# A minibinder for holo-[acyl-carrier-protein] synthase

The target is a holo-[acyl-carrier-protein] synthase from the Terrabacteria group, the enzyme that attaches phosphopantetheine to acyl carrier protein. The site lies mostly on β-strands near the two ends of its chain, where isoleucines and valines mix with serines and histidines.

Target sequence: MIYGIGIDITNIDRFKALHNPTSFIKKVLTDKEQAELAGKSGQRAYEFLAGHFSVKESYSKAYGTGLGKKLNFQDIEVEYDDNGRPVISNHPFAGVAHVSISHSKHHVVTQVILEGD

Starting binder, 84 residues: NPNDPELETELGPPERRDGRIVRILHVRIANVPADEVDDLAQLAVDAIRQVGGELLEPVRATLMPDGNFTLRLTVVVNDEDDNQ

Predicted starting complex, target first:
Amino acid sequence: MIYGIGIDITNIDRFKALHNPTSFIKKVLTDKEQAELAGKSGQRAYEFLAGHFSVKESYSKAYGTGLGKKLNFQDIEVEYDDNGRPVISNHPFAGVAHVSISHSKHHVVTQVILEGD
Amino acid sequence: NPNDPELETELGPPERRDGRIVRILHVRIANVPADEVDDLAQLAVDAIRQVGGELLEPVRATLMPDGNFTLRLTVVVNDEDDNQ
């Protein structure tokens, strides 16, 4: 049964102009996600950052709390399976989280479906 | 325009359709520049289809007074409990 659906659109270019990228990265990405980012450069790094930020926004919309005291960026971790598909490997919802990430030239659109029993 | 596109959703209650339980999802994307309408509409449709959603009608694009567009999608999402 669907608990919630969250969808987000994020402009990739905002990540090219971050005032303090290190602070943003530490706030939004888990240690594992930061390690994945370290292997990327240029546009792919910006798409990675935008995508992960957007997934966590979508998750917060599906969860119904927004990001804040009840749900932190660090509570949500995204990994990629053997086929390169995104999965939410760690999250507080007691159920299944489905995720997708799609890019255009300037935007990423992500979505999260939370399913309980 | 200093405002980026902004996306809002409204997920309707469970309802029975064709022997399945479904949810109607309304998606609204505001502040879409005219030259990005086709790309953003397609990106939203593709994202929805990746999670098994289907459009009930074509994407509606409305020109707003400020020269930007608002996109509206009406989506059916299956809510059957089938061993995910």

All structures here are computed, and every effect on binding is a judgment drawn from the modelled interface rather than a measurement. Each round makes one binder mutation in the template, meaning the best design so far, and is compared with it.

## The edge beside the target's N-terminus

Round 1. What does D79I, in a binder loop, do to the starting design?

Result: It ranks far worse. Binder Asp79 rests against target Met1 and Ile2 and hydrogen-bonds to the Ile2 backbone. Isoleucine keeps only the Met1 contact, and its inability to make that bond is the likely cost.

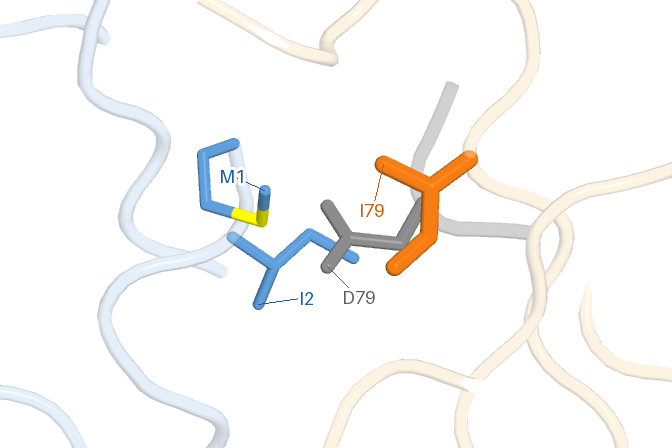
D79I beside target Met1 and Ile2, with the old side chain gray, the new one orange and target residues blue. Here and below, any dashes link polar atoms that lie close in one sampled model; the text counts only contacts that most of the models share.

Round 2. How does the smaller valine of D79V fare?

Result: This too is predicted to be very damaging. Binder Val79 touches target Met1 but loses Ile2, suggesting that the missing polar group matters more than size.

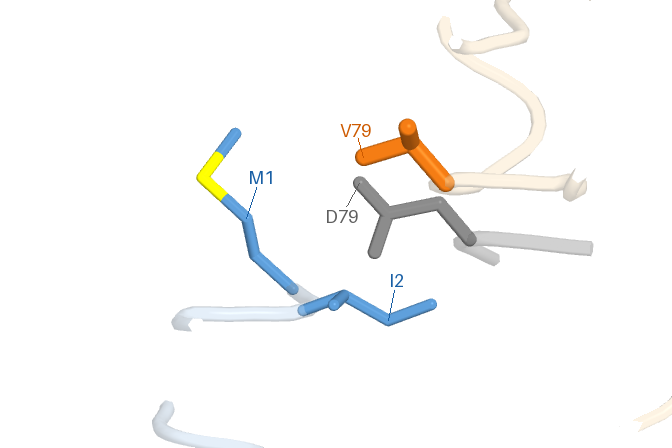
D79V with target Met1 and Ile2.

Round 3. What follows from R23V, on binder strand 3?

Result: The design ranks far worse. Binder Arg23 hydrogen-bonds to the backbone of target Ile2, whereas valine makes no lasting contact. The binder shifts, and its Leu40 and Leu43 leave target His107, so the long arginine may help hold the whole interface in register.

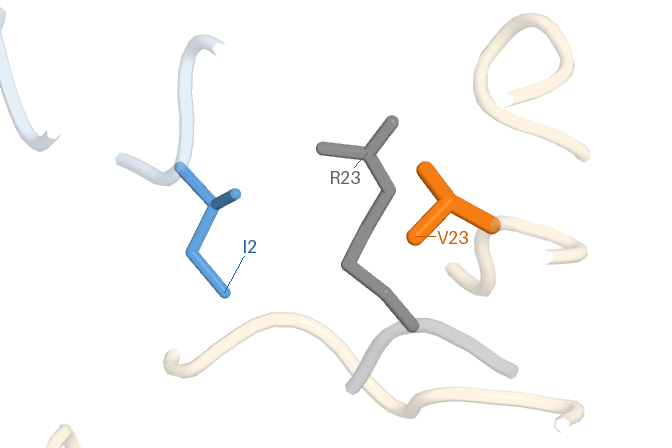
R23V with target Ile2.

## The binder's first strand and the interface loops

Round 4. D4E lengthens an acidic side chain in the binder's opening loop. What is the effect?

Result: It is predicted to be tolerated, with no real gain, and Asp4 stays. Both side chains only graze target Asn11.

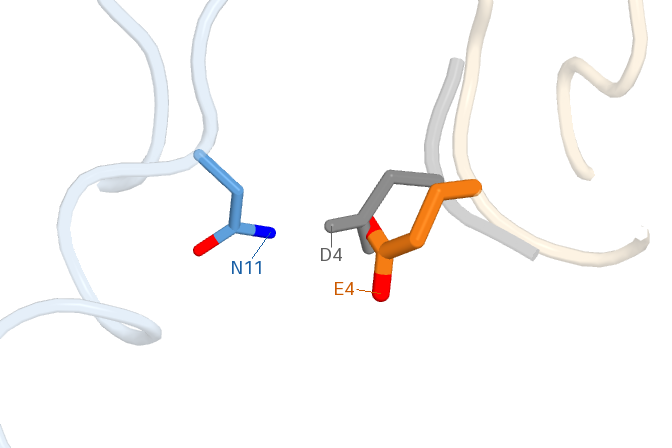
D4E with target Asn11.

Round 5. How does L7V, on binder strand 1, compare with the template?

Result: It ranks far better and becomes the new template. Binder Leu7 lies against target Ile7 and Ile9. Valine keeps both, adds target Asp8, and hydrogen-bonds through its own backbone to target Lys61.

Nearby, binder Thr9 gains a hydrogen bond to the backbone of target Ile5, while binder Asp4 bonds to the backbone of target Asn11 and forms a salt bridge with target Arg14. Binder Pro5 and Leu43 give up some packing. A compact, β-branched residue suits a strand and plausibly lets this one settle closer to the target.

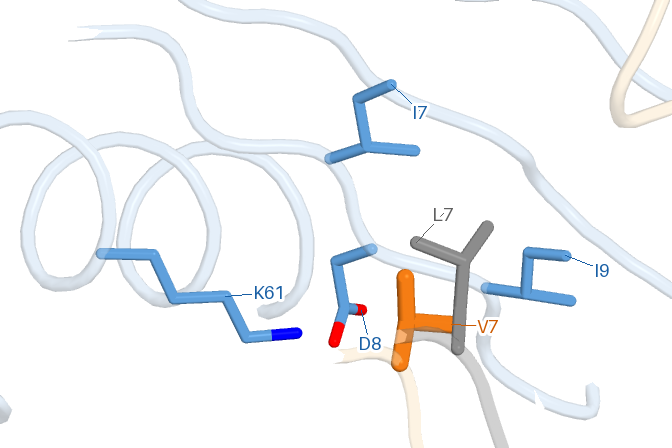
L7V with target Ile7, Asp8, Ile9 and Lys61.

Round 6. T9V swaps a hydroxyl for a methyl on the same strand. How does it rank?

Result: About the same, so the template keeps Thr9. Valine preserves the packing against target Ile7 but drops the hydrogen bond to the target's Ile5 backbone, which therefore seems dispensable.

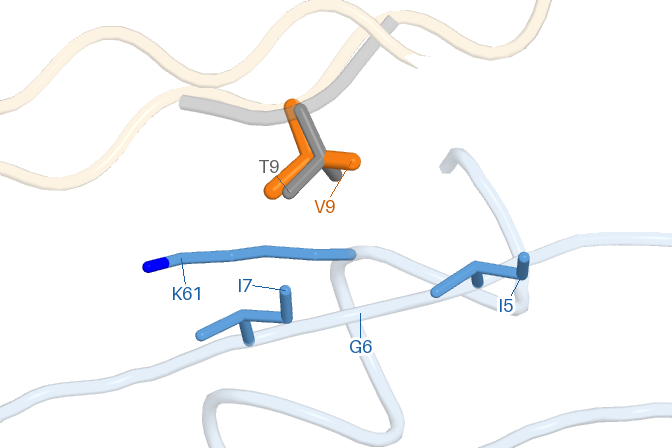
T9V with target Ile5, Gly6, Ile7 and Lys61.

Round 7. What happens when D79M puts a flexible side chain in the loop after binder strand 5?

Result: The mutation is predicted to be strongly damaging. It removes a negative charge close to target Glu115, but methionine touches only target Met1, losing the packing and hydrogen bond at Ile2. Isoleucine and valine share that loss, which suggests the aspartate's hold on Ile2 outweighs any repulsion.

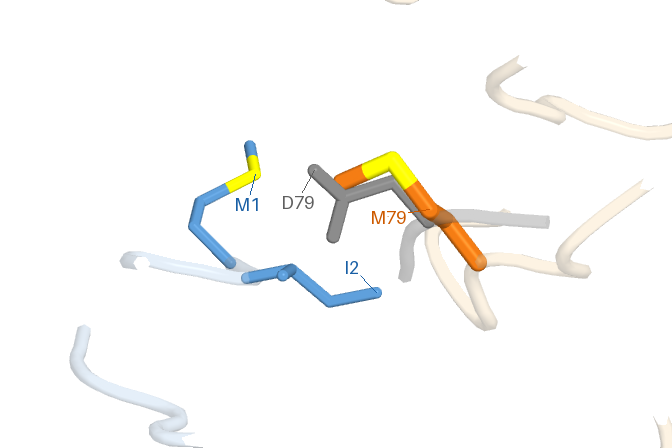
D79M with target Met1 and Ile2.

Round 8. V7Y brings an aromatic ring to binder strand 1. What is predicted?

Result: It ranks far worse. Binder Tyr7 retains target Ile9 and the backbone hydrogen bond to target Lys61, but loses target Ile7 and Asp8. Binder Asp4 also lets go of target Asn11. With both leucine and tyrosine well behind valine, a compact fit appears to matter beyond the Lys61 bond alone.

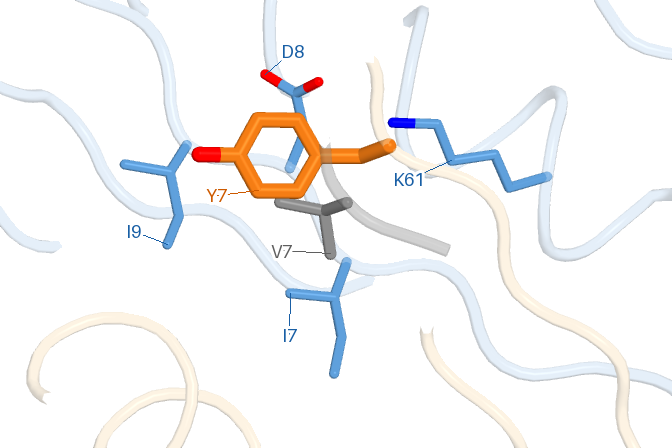
V7Y with target Ile7, Asp8, Ile9 and Lys61.

## The sheet face and its rim

Round 9. What does the small, polar serine of L25S do on binder strand 3?

Result: The ranking hardly moves, and Leu25 stays. The leucine touches target Ile5, while serine has no stable partner, and binder Thr9 loses its contacts too. New packing may compensate: binder Val27, Glu36 and Leu43 meet target Ile7, His107 and Ser102, respectively.

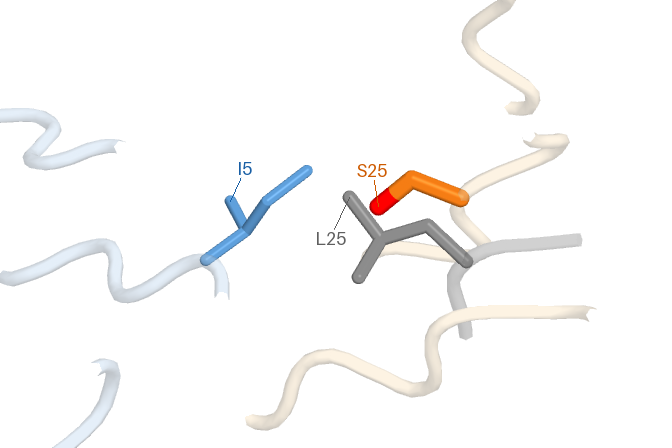
L25S with target Ile5.

Round 10. Further along strand 3, how does I29M fare?

Result: It ranks worse. Both side chains lie against target Ile9. Elsewhere binder Ala47 loses target Gln111 while other contacts form, so the contacts offer no clear explanation.

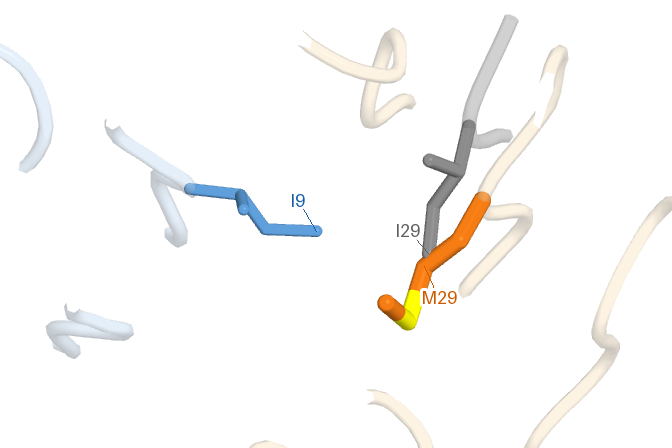
I29M with target Ile9.

Round 11. I29L keeps the side chain's size but moves its branch. What is the outcome?

Result: The change is predicted to be damaging. Leucine no longer holds target Ile9, and the binder shifts. Its Asp4 loses target Asn11 and Arg14, and its Arg23 loses target Ile2. Neither leucine nor methionine is β-branched, so isoleucine's shape may be what steadies this strand.

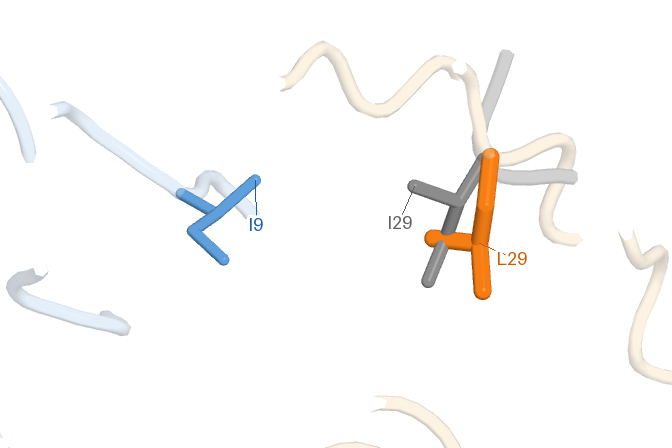
I29L with target Ile9.

Round 12. What comes of removing a charge from a binder loop with E80N?

Result: It ranks level with the template and is not carried forward. Binder Glu80 only brushes target Met1, and asparagine makes no persistent contact, as befits a position on the fringe.

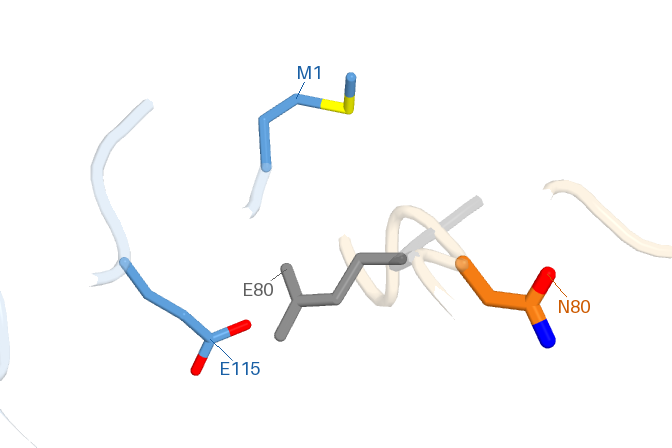
E80N with target Met1 and Glu115.

Round 13. How does L11F, a larger hydrophobic residue on binder strand 1, compare?

Result: It ranks far worse. Binder Leu11 sits on target Gly4 and Ile5, whereas phenylalanine contacts target Ile2 and Ile5. The rigid ring may fit poorly over the glycine, though this modest rearrangement does not fully explain so large a drop.

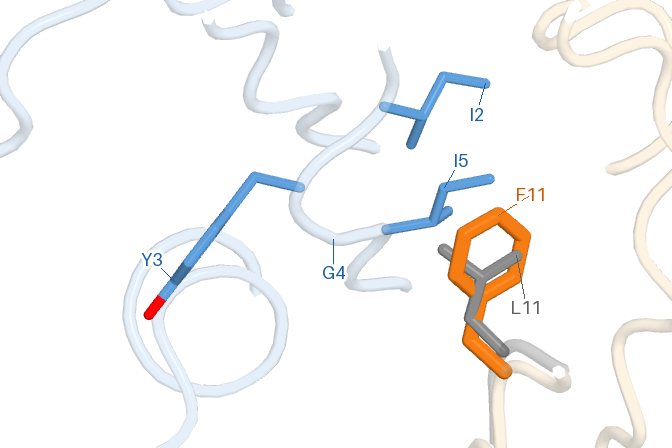
L11F with target Ile2, Tyr3, Gly4 and Ile5.

## The binder's helix

Round 14. What is the effect of V51L, on binder helix 1?

Result: It is predicted to be advantageous and joins L7V in the template. Binder Val51 touches target Gln111 and Ile113. Leucine keeps these and extends to target His98, Val99 and Ser100, and that longer reach probably accounts for the gain. Among other adjustments, the backbone of binder Leu43 gains a hydrogen bond to target Ser102, while binder Leu11 loses target Gly4 and binder Asp4 loses target Asn11.

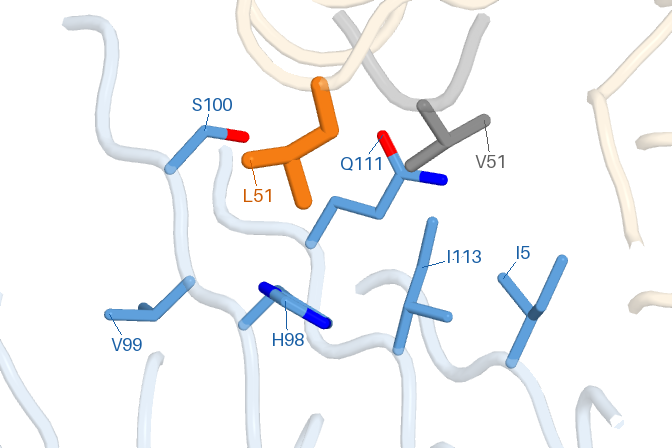
V51L with target Ile5, His98, Val99, Ser100, Gln111 and Ile113.

Round 15. Two turns earlier in the helix, how does L43F rank?

Result: Worse than the template. Binder Leu43 nestles against target Ser102, His103, Ser104, His107 and Val109. Phenylalanine keeps these and adds target Val108, but the backbone hydrogen bond to Ser102 disappears, as does the one from binder Ala47 to target Ser100. The ring may disturb how the helix sits, despite its wider packing.

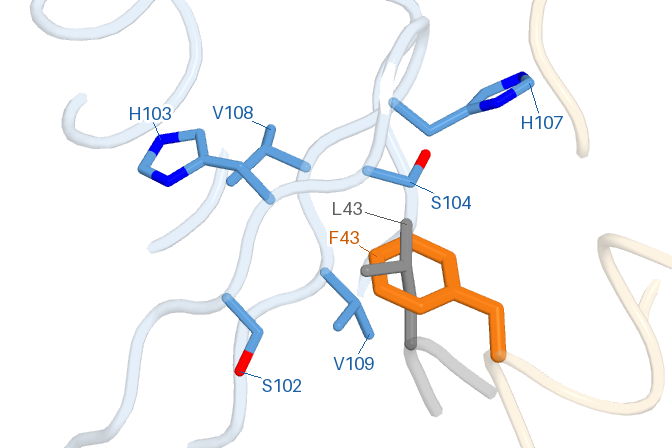
L43F with target Ser102, His103, Ser104, His107, Val108 and Val109.

Round 16. L51N puts a polar amide of similar shape on the helix. What happens?

Result: It is predicted to be tolerated, ranking about the same, and Leu51 stays. Asparagine gives up target His98, Val99 and Gln111, but keeps Ile113 and hydrogen-bonds to Ser100. Reaching that serine, which valine does not, may matter more than being hydrophobic.

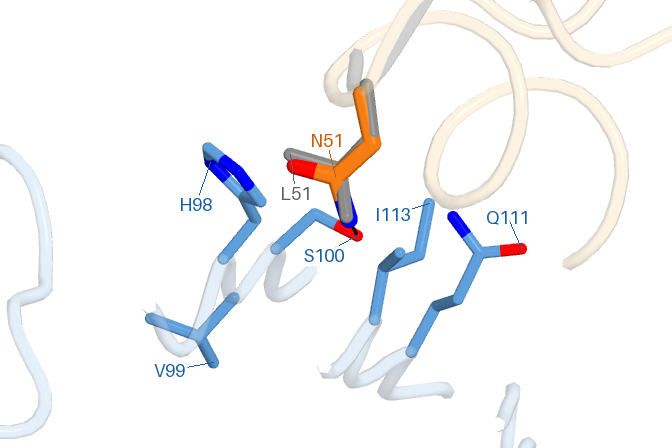
L51N with target His98, Val99, Ser100, Gln111 and Ile113.

Round 17. What does E36Y do near the start of the helix?

Result: The design ranks far worse. Binder Glu36 touches and hydrogen-bonds to target His107. Tyrosine does both and also reaches target Ile9, but the binder now docks differently. The local contacts do not explain the drop, though the ring may be hard to accommodate in the earlier arrangement.

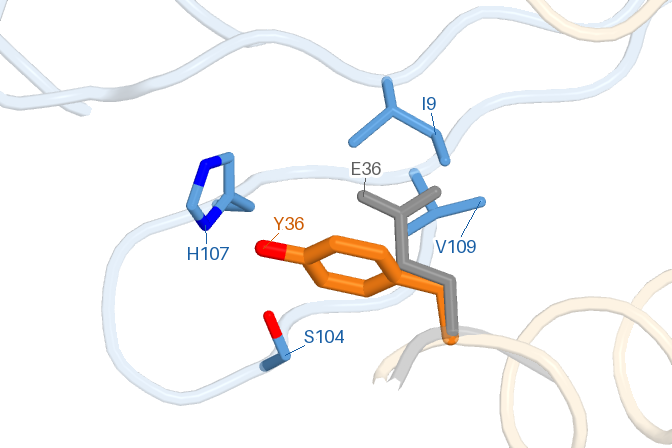
E36Y with target Ile9, Ser104, His107 and Val109, the old binder overlaid on the new pose.

## The whole interface

The best design is the template from round 14, carrying L7V and V51L. It ranks far better than the start, and its interface is predicted with confidence.

Final sequence: NPNDPEVETELGPPERRDGRIVRILHVRIANVPADEVDDLAQLAVDAIRQLGGELLEPVRATLMPDGNFTLRLTVVVNDEDDNQ

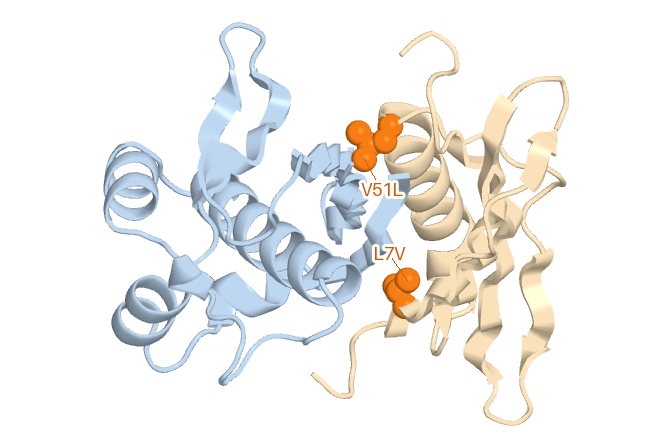
The final complex, with the target pale blue, the binder pale orange and the side chains changed by L7V and V51L as orange spheres.

## What this target wants from a binder

Along target Ile5, Ile7 and Ile9, the predictions favor aliphatic side chains of particular shapes: a compact valine at binder position 7, leucine at 11 and isoleucine at 29. Even the conservative choice of leucine at 7 or 29 ranks lower.

At the backbone of target Ile2, they favor hydrogen-bonding side chains, supplied by binder Arg23 and Asp79. Every hydrophobic replacement tried there is predicted to be very damaging, so a hydrophobic target residue can still call for polar partners.

On the binder's helix, the models prefer Glu36 beside target His107, Leu43 beside target Ser102, and a residue at 51 long enough to reach target Ser100, either leucine or asparagine. Binder positions 4, 9, 25 and 80 each tolerate the one mutation tried, although the test at 4 precedes its salt bridge with target Arg14.

Above all, the predictions argue against removing the polar anchors and against aromatic rings at binder positions 7, 11, 36 and 43, even where a ring adds contacts.